User: The target is an ABM domain-containing protein from bacteria.

Target sequence: MFIVANRIPVAVDWQDEFENRFRQRVGQIDQQAGFVSMQILKPVSEGAPYIVFTSWQDEAAFEAWVQSEGFKLSHQNPLPKEAFTGRPMIEKHQVVIST

Starting minibinder: GINVKARLEEQKGNYYFFSIDVEDEEKGETYELLAQAEVVRKKKGLWKVDLFIIDGQYIVTAKILKIKAKDVYEALEKTIDFIIDFVREEAKRR

Here is the predicted structure of the unmutated complex.
């Protein structure tokens, strides 16, 4: 299982709108072959970013998603720059232990 | 035109992590993207680059590049060439 974690530092005044945009987002990623799940992680520690945490059967499934029409359709209505307190950072992980 | 600024954020052995600011200024409009490049020497003359191009909260593309280069500086230069080409192709679709 392959993980893509997009770590996004979101300004406090923009957190509700950030979350609402994911709640209102419909189904394109859910239809993607090899997609397992998406979780939006809200920071509980001061200064920590949100994490858009996606799980894939393998790295190839994620790469196919990024190049898909569904991905392009999902890339709409970004928040303004004021919503972010820093730059996003994307990390890739292979799951080595799962219980 | 397209302006690119690369910043080395971390280096450890054969591993280099760059943040790359990309600005495309056209007809009074400025489009800004961020790229993340993990640049790793696999052997003499051969580099692997894990590249993400990001617009706000969204990953715009993710690529793995295999680059022939004499050093990290040349590998980065070729990575930037790829990013510039990508941005130009995206501009044609807008």

Reply: All structures and binding outcomes here are computed predictions, not laboratory measurements.

User: Would changing the binder's aspartate 21 to serine, glutamine 36 to tyrosine and phenylalanine 52 to leucine hurt its grip?

Reply: Yes, it is predicted to weaken binding. In the parent, Asp21 forms a salt bridge with target Arg87, Gln36 hydrogen-bonds to the backbone of target Ile90, and Phe52 rests against target Phe62, Ile90 and Lys92. The mutant cannot be placed reliably, and no single substitution can be blamed.

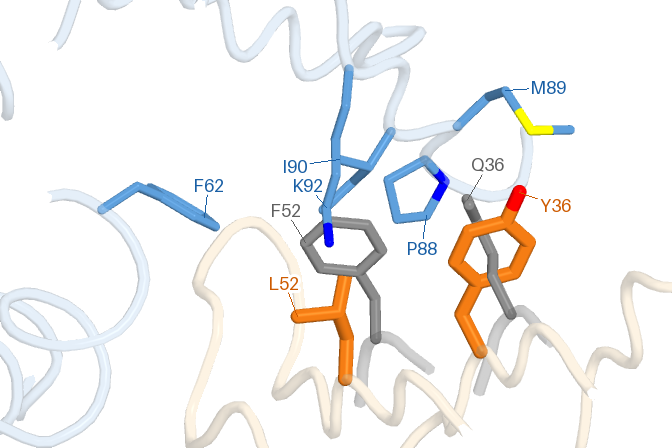
Glutamine 36 to tyrosine and phenylalanine 52 to leucine near target Phe62 and Ile90, with old side chains gray, new ones orange and target residues blue. Throughout, dashed lines are the polar contacts of just the one model drawn; some don't hold up in repeat predictions, and the text doesn't count them.

User: Does changing glutamine 36 to phenylalanine, threonine 61 to tyrosine and isoleucine 64 to lysine leave binding intact?

Reply: Yes, predicted binding is essentially untouched, so the parent stays. Phe36 still meets target Met89 and Ile90 but cannot make glutamine's hydrogen bond. Tyr61 only grazes the target, while Lys64 gains salt bridges with target Glu59 and Glu63. Gains and losses may cancel.

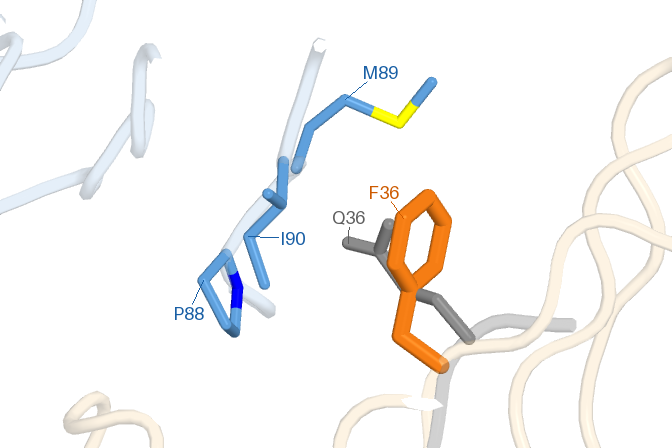
Glutamine 36 to phenylalanine, beside target Pro88, Met89 and Ile90.

User: Is it favourable to change glutamine 36 to leucine, phenylalanine 52 to glutamate and tyrosine 58 to arginine?

Reply: No, the prediction is unfavourable, with no dependable pose. Gln36's hydrogen-bonding group goes, and charges replace two rings: Phe52, and Tyr58, which lies against target His75 and Pro78. Glutamate probably suits Phe52's largely nonpolar site poorly, though its effect is not isolated.

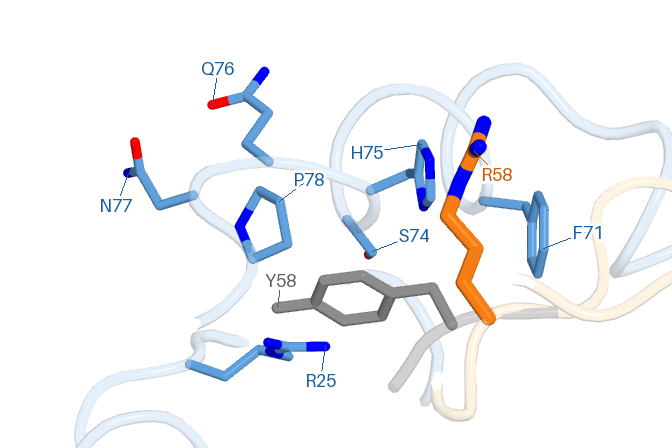
Tyrosine 58 to arginine, laid onto the parent's pose near target His75 and Pro78.

User: Would valine 40 to threonine make binding worse or better?

Reply: Neither, as modelled. This position on the binder's third strand makes no lasting target contact with either side chain.

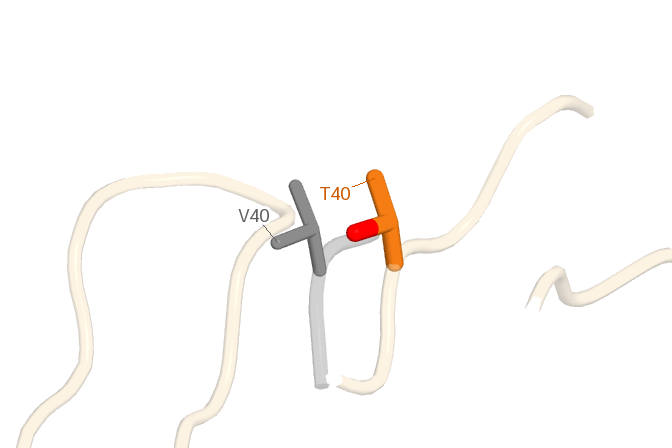
Valine 40 to threonine, with no target residue close enough to draw.

User: Could glutamine 36 to valine, phenylalanine 52 to threonine and glutamine 57 to leucine cost the binder some grip?

Reply: Yes, the predicted grip loosens. In the parent, Gln36 and Phe52 both cover target Ile90, while Gln57 reaches from a loop to target Phe18 and Phe84. Shorter side chains may leave Ile90 poorly covered, but the mutant's placement is too uncertain to tell.

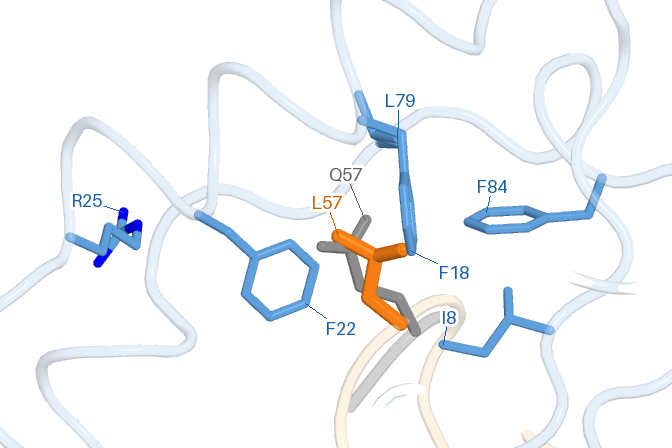
Glutamine 57 to leucine, near target Phe18, Phe22 and Phe84.

User: If we change isoleucine 64 to threonine, should we expect improvement?

Reply: Yes, a large improvement is expected, and this mutant becomes the parent. Local contacts do not explain it: Ile64, on the fifth strand, skims target Glu59 and Glu63, and Thr64 skims only Glu63. Elsewhere, binder Tyr15, Phe17 and Gln57 gain packing against target Met89, Arg87 and Phe22 respectively, while binder Asp21 loses its salt bridge. The binder may settle a little differently.

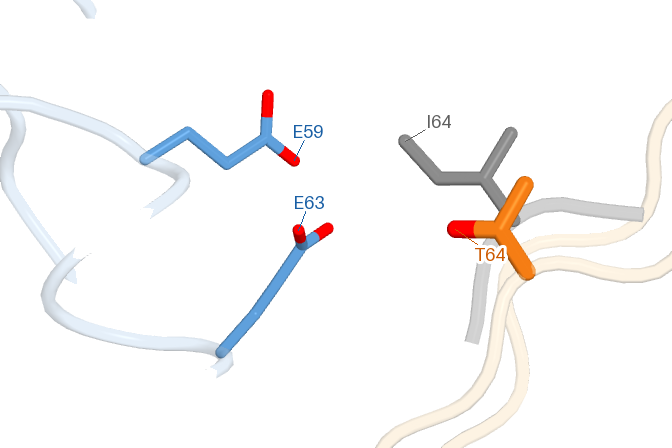
Isoleucine 64 to threonine, beside target Glu59 and Glu63.

User: Would phenylalanine 17 to tryptophan, isoleucine 54 to leucine and threonine 61 to lysine hurt the grip?

Reply: Yes, modelled binding weakens. Trp17 adds a hydrogen bond to the backbone of target Pro88, Leu54 keeps isoleucine's contacts with target Pro88 and Ile90, and position 61 remains marginal. However, binder Asp55 and Gln57 lose target Pro78, and Gln57 trades target Phe22 for Ile8, which may outweigh the new bond.

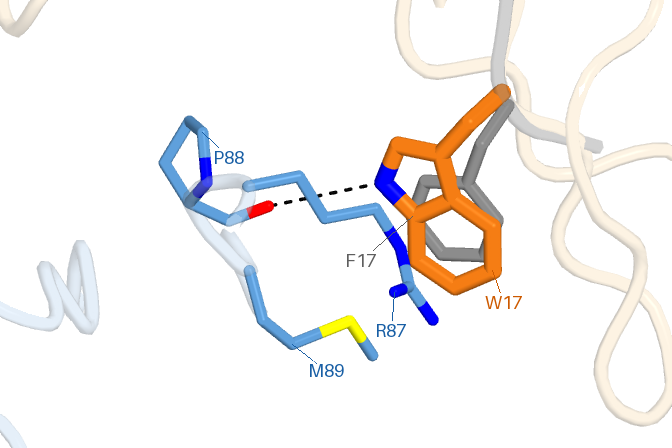
Phenylalanine 17 to tryptophan, beside target Arg87, Pro88 and Met89.

User: Does lysine 12 to tryptophan leave binding intact?

Reply: Yes, it is essentially untouched in the prediction. Lys12, on the first strand, has no stable target partner, whereas Trp12 leans on target Met89. Binder Tyr15 and Phe17 already cover that methionine, so another ring may be redundant.

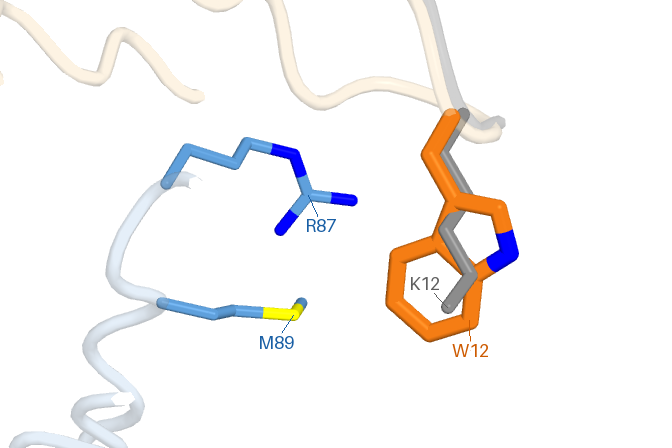
Lysine 12 to tryptophan, near target Arg87 and Met89.

User: Is changing aspartate 55 to leucine, glutamine 57 to glutamate and valine 60 to isoleucine favourable?

Reply: Yes, the prediction is favourable, and all three pass into the new parent. Leu55 keeps aspartate's contact with target Pro78 and adds Ser74. Glu57 lets go of Pro78 but retains glutamine's contacts with target Phe18, Phe22, Leu79 and Phe84, and its charge adds a salt bridge with target Arg21. Ile60 sits against target Leu73 and Ser74, where valine only brushed Phe71. This mutant alone cannot apportion the credit.

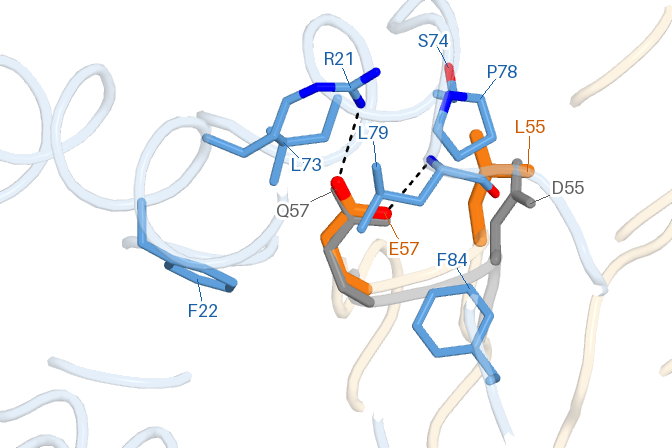
Glutamine 57 to glutamate and aspartate 55 to leucine, near target Arg21, Ser74 and Pro78.

User: Would returning leucine 55 to aspartate make binding worse or better?

Reply: Worse, by prediction. Asp55 keeps target Pro78 but loses Ser74, and binder Tyr58 and Ile60 both lose target Leu73. This reversal shows that Leu55 contributes in this parent, probably because its nonpolar side chain helps seat the neighbouring strand against the target's helix.

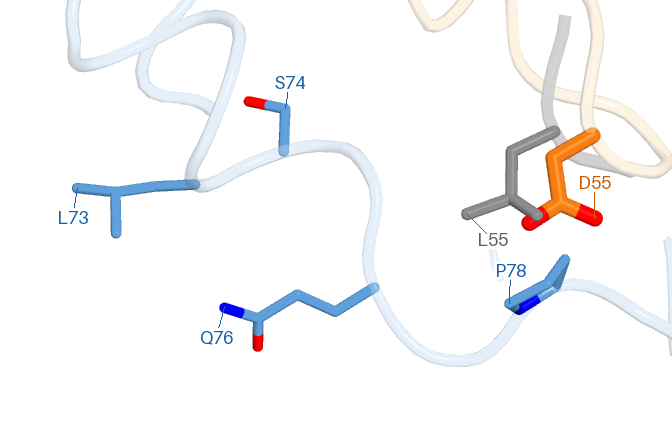
Leucine 55 to aspartate, beside target Leu73, Ser74 and Pro78.

User: Could leucine 55 to proline cost some grip?

Reply: Yes, the computed grip loosens greatly, and no trustworthy pose emerges. Leucine's reach to target Ser74 and Pro78 is presumably lost. Proline also lacks a backbone amide hydrogen and restricts the chain, so it may distort the binder's fourth strand.

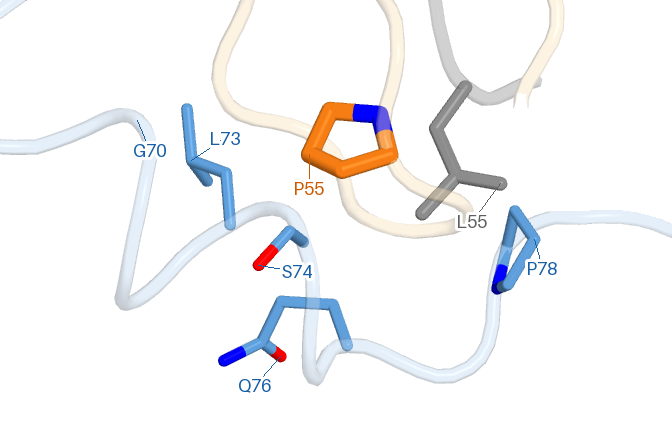
Leucine 55 to proline, laid onto the parent's pose near target Ser74 and Pro78.

User: Should we expect arginine 93 to lysine to improve the binder?

Reply: No, expect no meaningful change. Arg93, in the binder's helix, hardly reaches target Phe71, so little seems lost when lysine makes no regular contact.

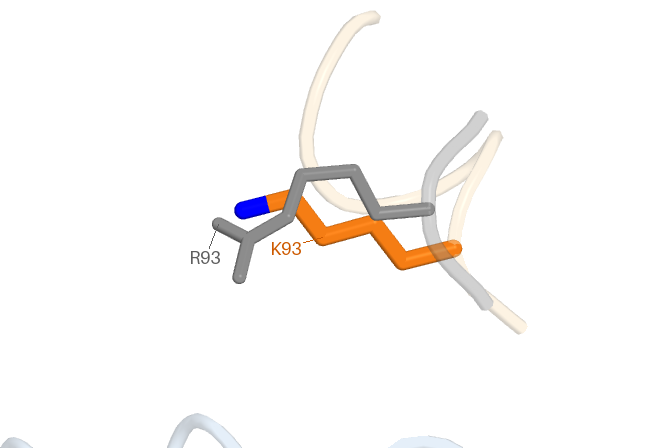
Arginine 93 to lysine, with no target residue near enough to show.

User: Would glutamate 10 to aspartate hurt the grip?

Reply: No, binding is predicted to hold steady. Glu10 only grazes target Arg87, while Asp10 lies against it and forms a salt bridge. Surface charge pairs often gain little because water competes for both partners, which may apply here.

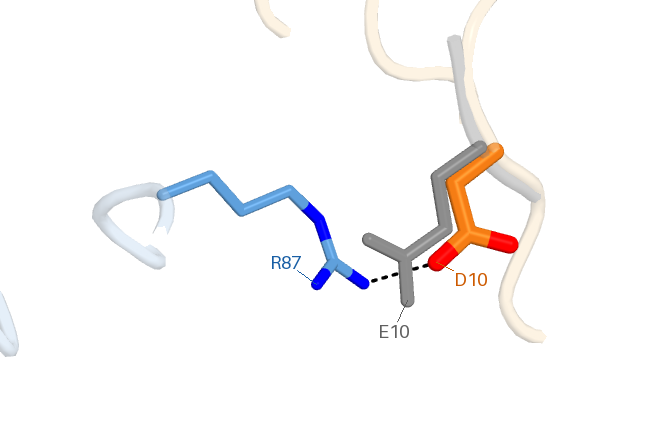
Glutamate 10 to aspartate, beside target Arg87.

User: Does isoleucine 60 to tyrosine leave binding intact?

Reply: No, it severely impairs predicted binding. Ile60 fits against target Leu73 and Ser74, whereas Tyr60 merely brushes target Phe71 and His75. The binder shifts, and its Tyr15 and Phe17 come away from target Met89. The ring is probably too bulky for this spot against the helix.

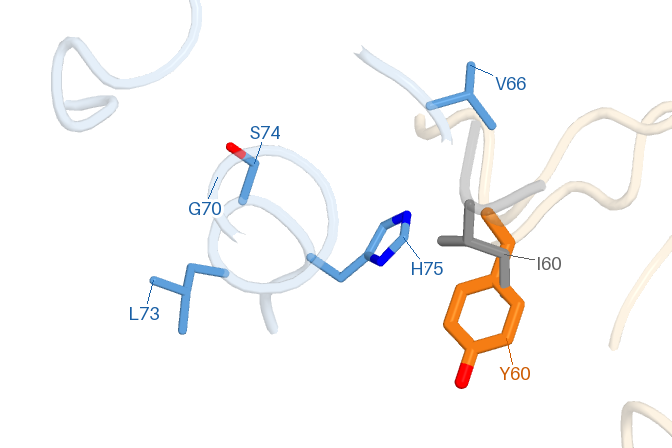
Isoleucine 60 to tyrosine, near target Gly70, Leu73 and Ser74.

User: Is isoleucine 59 to valine a favourable substitution?

Reply: It is predicted to be neutral. Ile59, on the fifth strand, presses against target Val66 and Ile90, which the shorter valine touches only lightly. Binder Ile60 gains contact with target Gly70, perhaps compensating.

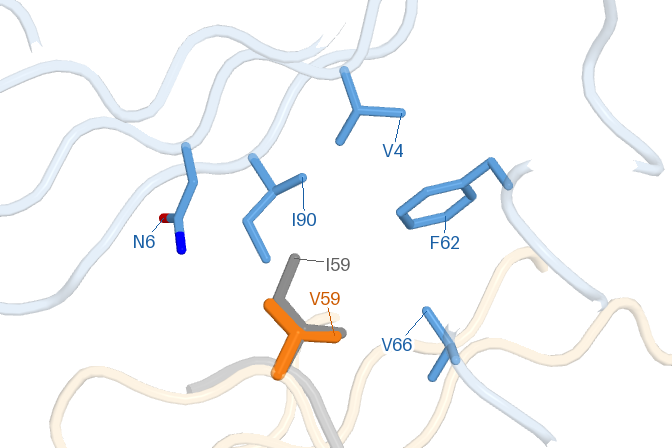
Isoleucine 59 to valine, near target Phe62, Val66 and Ile90.

User: Would arginine 94 to leucine make binding worse or better?

Reply: Neither, according to the prediction. The binder's terminal Arg94 rests on target His75, and leucine keeps that contact and adds Phe71. Meanwhile binder Tyr58 loses target Gln76 and binder Ile60 loses target Ser74, so packing seems merely redistributed.

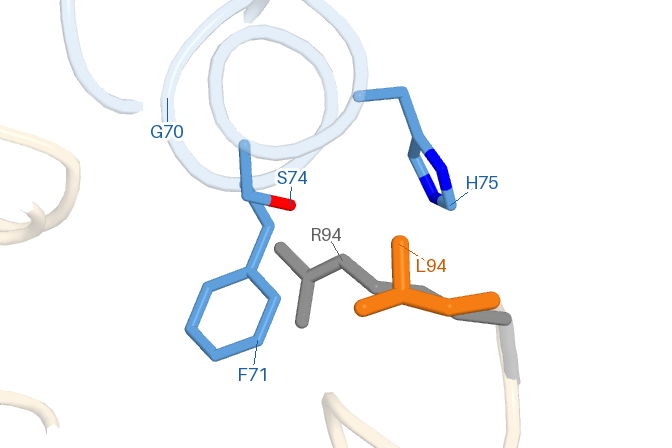
Arginine 94 to leucine, beside target Phe71 and His75.

User: Could tyrosine 15 to phenylalanine cost some grip?

Reply: No, the modelled grip stays as before. Either ring reaches from the second strand to target Met89, suggesting that the hydroxyl is dispensable.

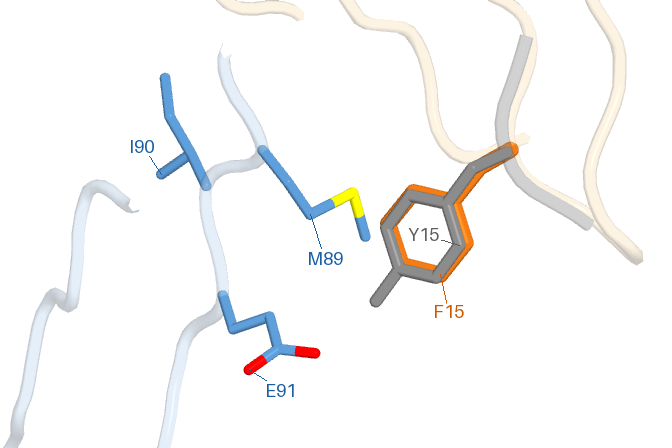
Tyrosine 15 to phenylalanine, near target Met89, Ile90 and Glu91.

User: If we change glutamate 32 to arginine, should we expect improvement?

Reply: No, expect much the same binding. Glu32 forms a salt bridge with target Lys81, and Arg32 finds no stable partner. Since reversing the charge is tolerated, that bridge appears to contribute little.

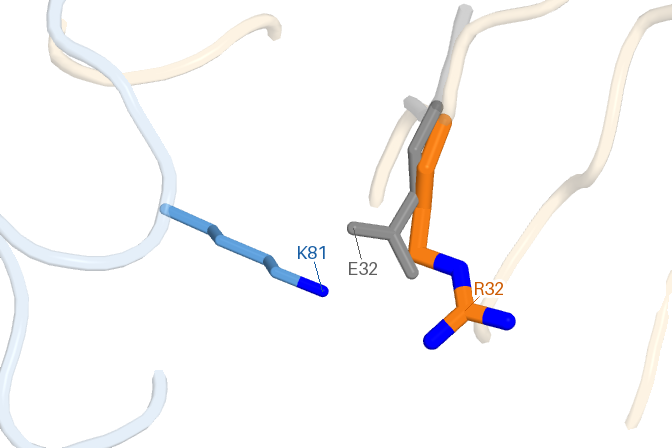
Glutamate 32 to arginine, beside target Lys81.

User: Would phenylalanine 17 to tryptophan on its own hurt the grip?

Reply: No, predicted binding holds steady. Trp17 keeps phenylalanine's contacts with target Arg87 and Met89 and hydrogen-bonds to the backbone of Pro88, while binder Ile54 loses that proline. The earlier decline may therefore stem from Leu54, Lys61 or the combination, although the parent differs.

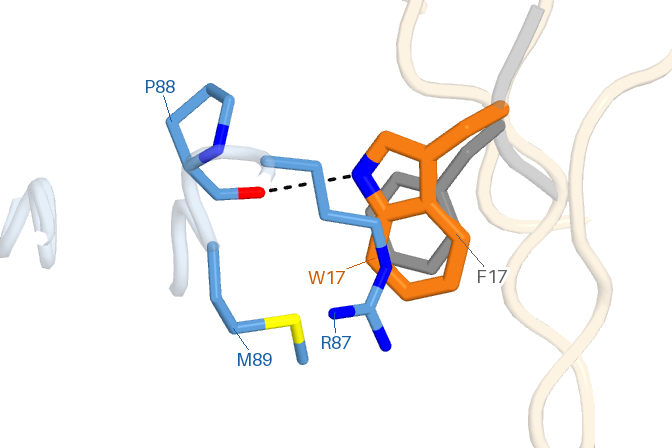
Phenylalanine 17 to tryptophan, near target Arg87, Pro88 and Met89.

User: Which design is best overall?

Reply: The current parent, which is predicted to bind far better than the start. It carries isoleucine 64 to threonine, aspartate 55 to leucine, glutamine 57 to glutamate and valine 60 to isoleucine.

Its sequence: GINVKARLEEQKGNYYFFSIDVEDEEKGETYELLAQAEVVRKKKGLWKVDLFIILGEYIITAKTLKIKAKDVYEALEKTIDFIIDFVREEAKRR

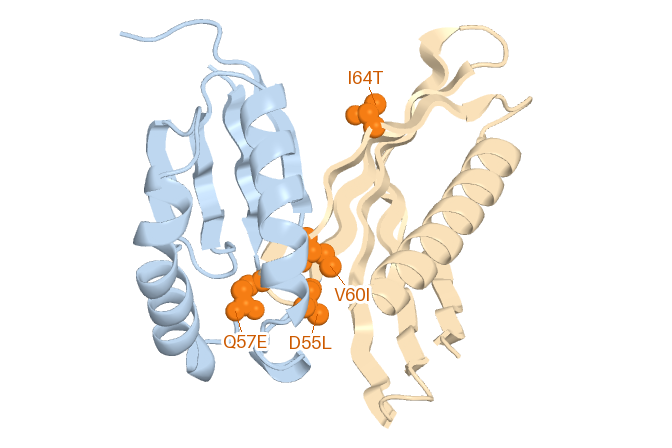
The final complex, with the target pale blue, the binder pale orange and side chains that differ from the start as orange spheres.

User: What does this target want from a binder?

Reply: The predictions favour a largely nonpolar sheet face over target Pro88, Met89 and Ile90: rings at binder positions 15, 17 and 52, isoleucine at 54, and Gln36 bonding to the target's backbone. Every mutant replacing Phe52 fares worse, though always alongside other substitutions.

Against the target's Val66 to Pro78 stretch, they favour aliphatic side chains: binder Leu55, Ile60, and isoleucine or valine at 59. Binder Glu57 suits the target's phenylalanine cluster beside Arg21, though it is never tested alone. Threonine at binder position 64 brings the largest predicted gain, for unclear reasons.

Avoid aspartate or proline at 55 and a bulky ring such as tyrosine at 60, and expect little from extra salt bridges or packing at the rim.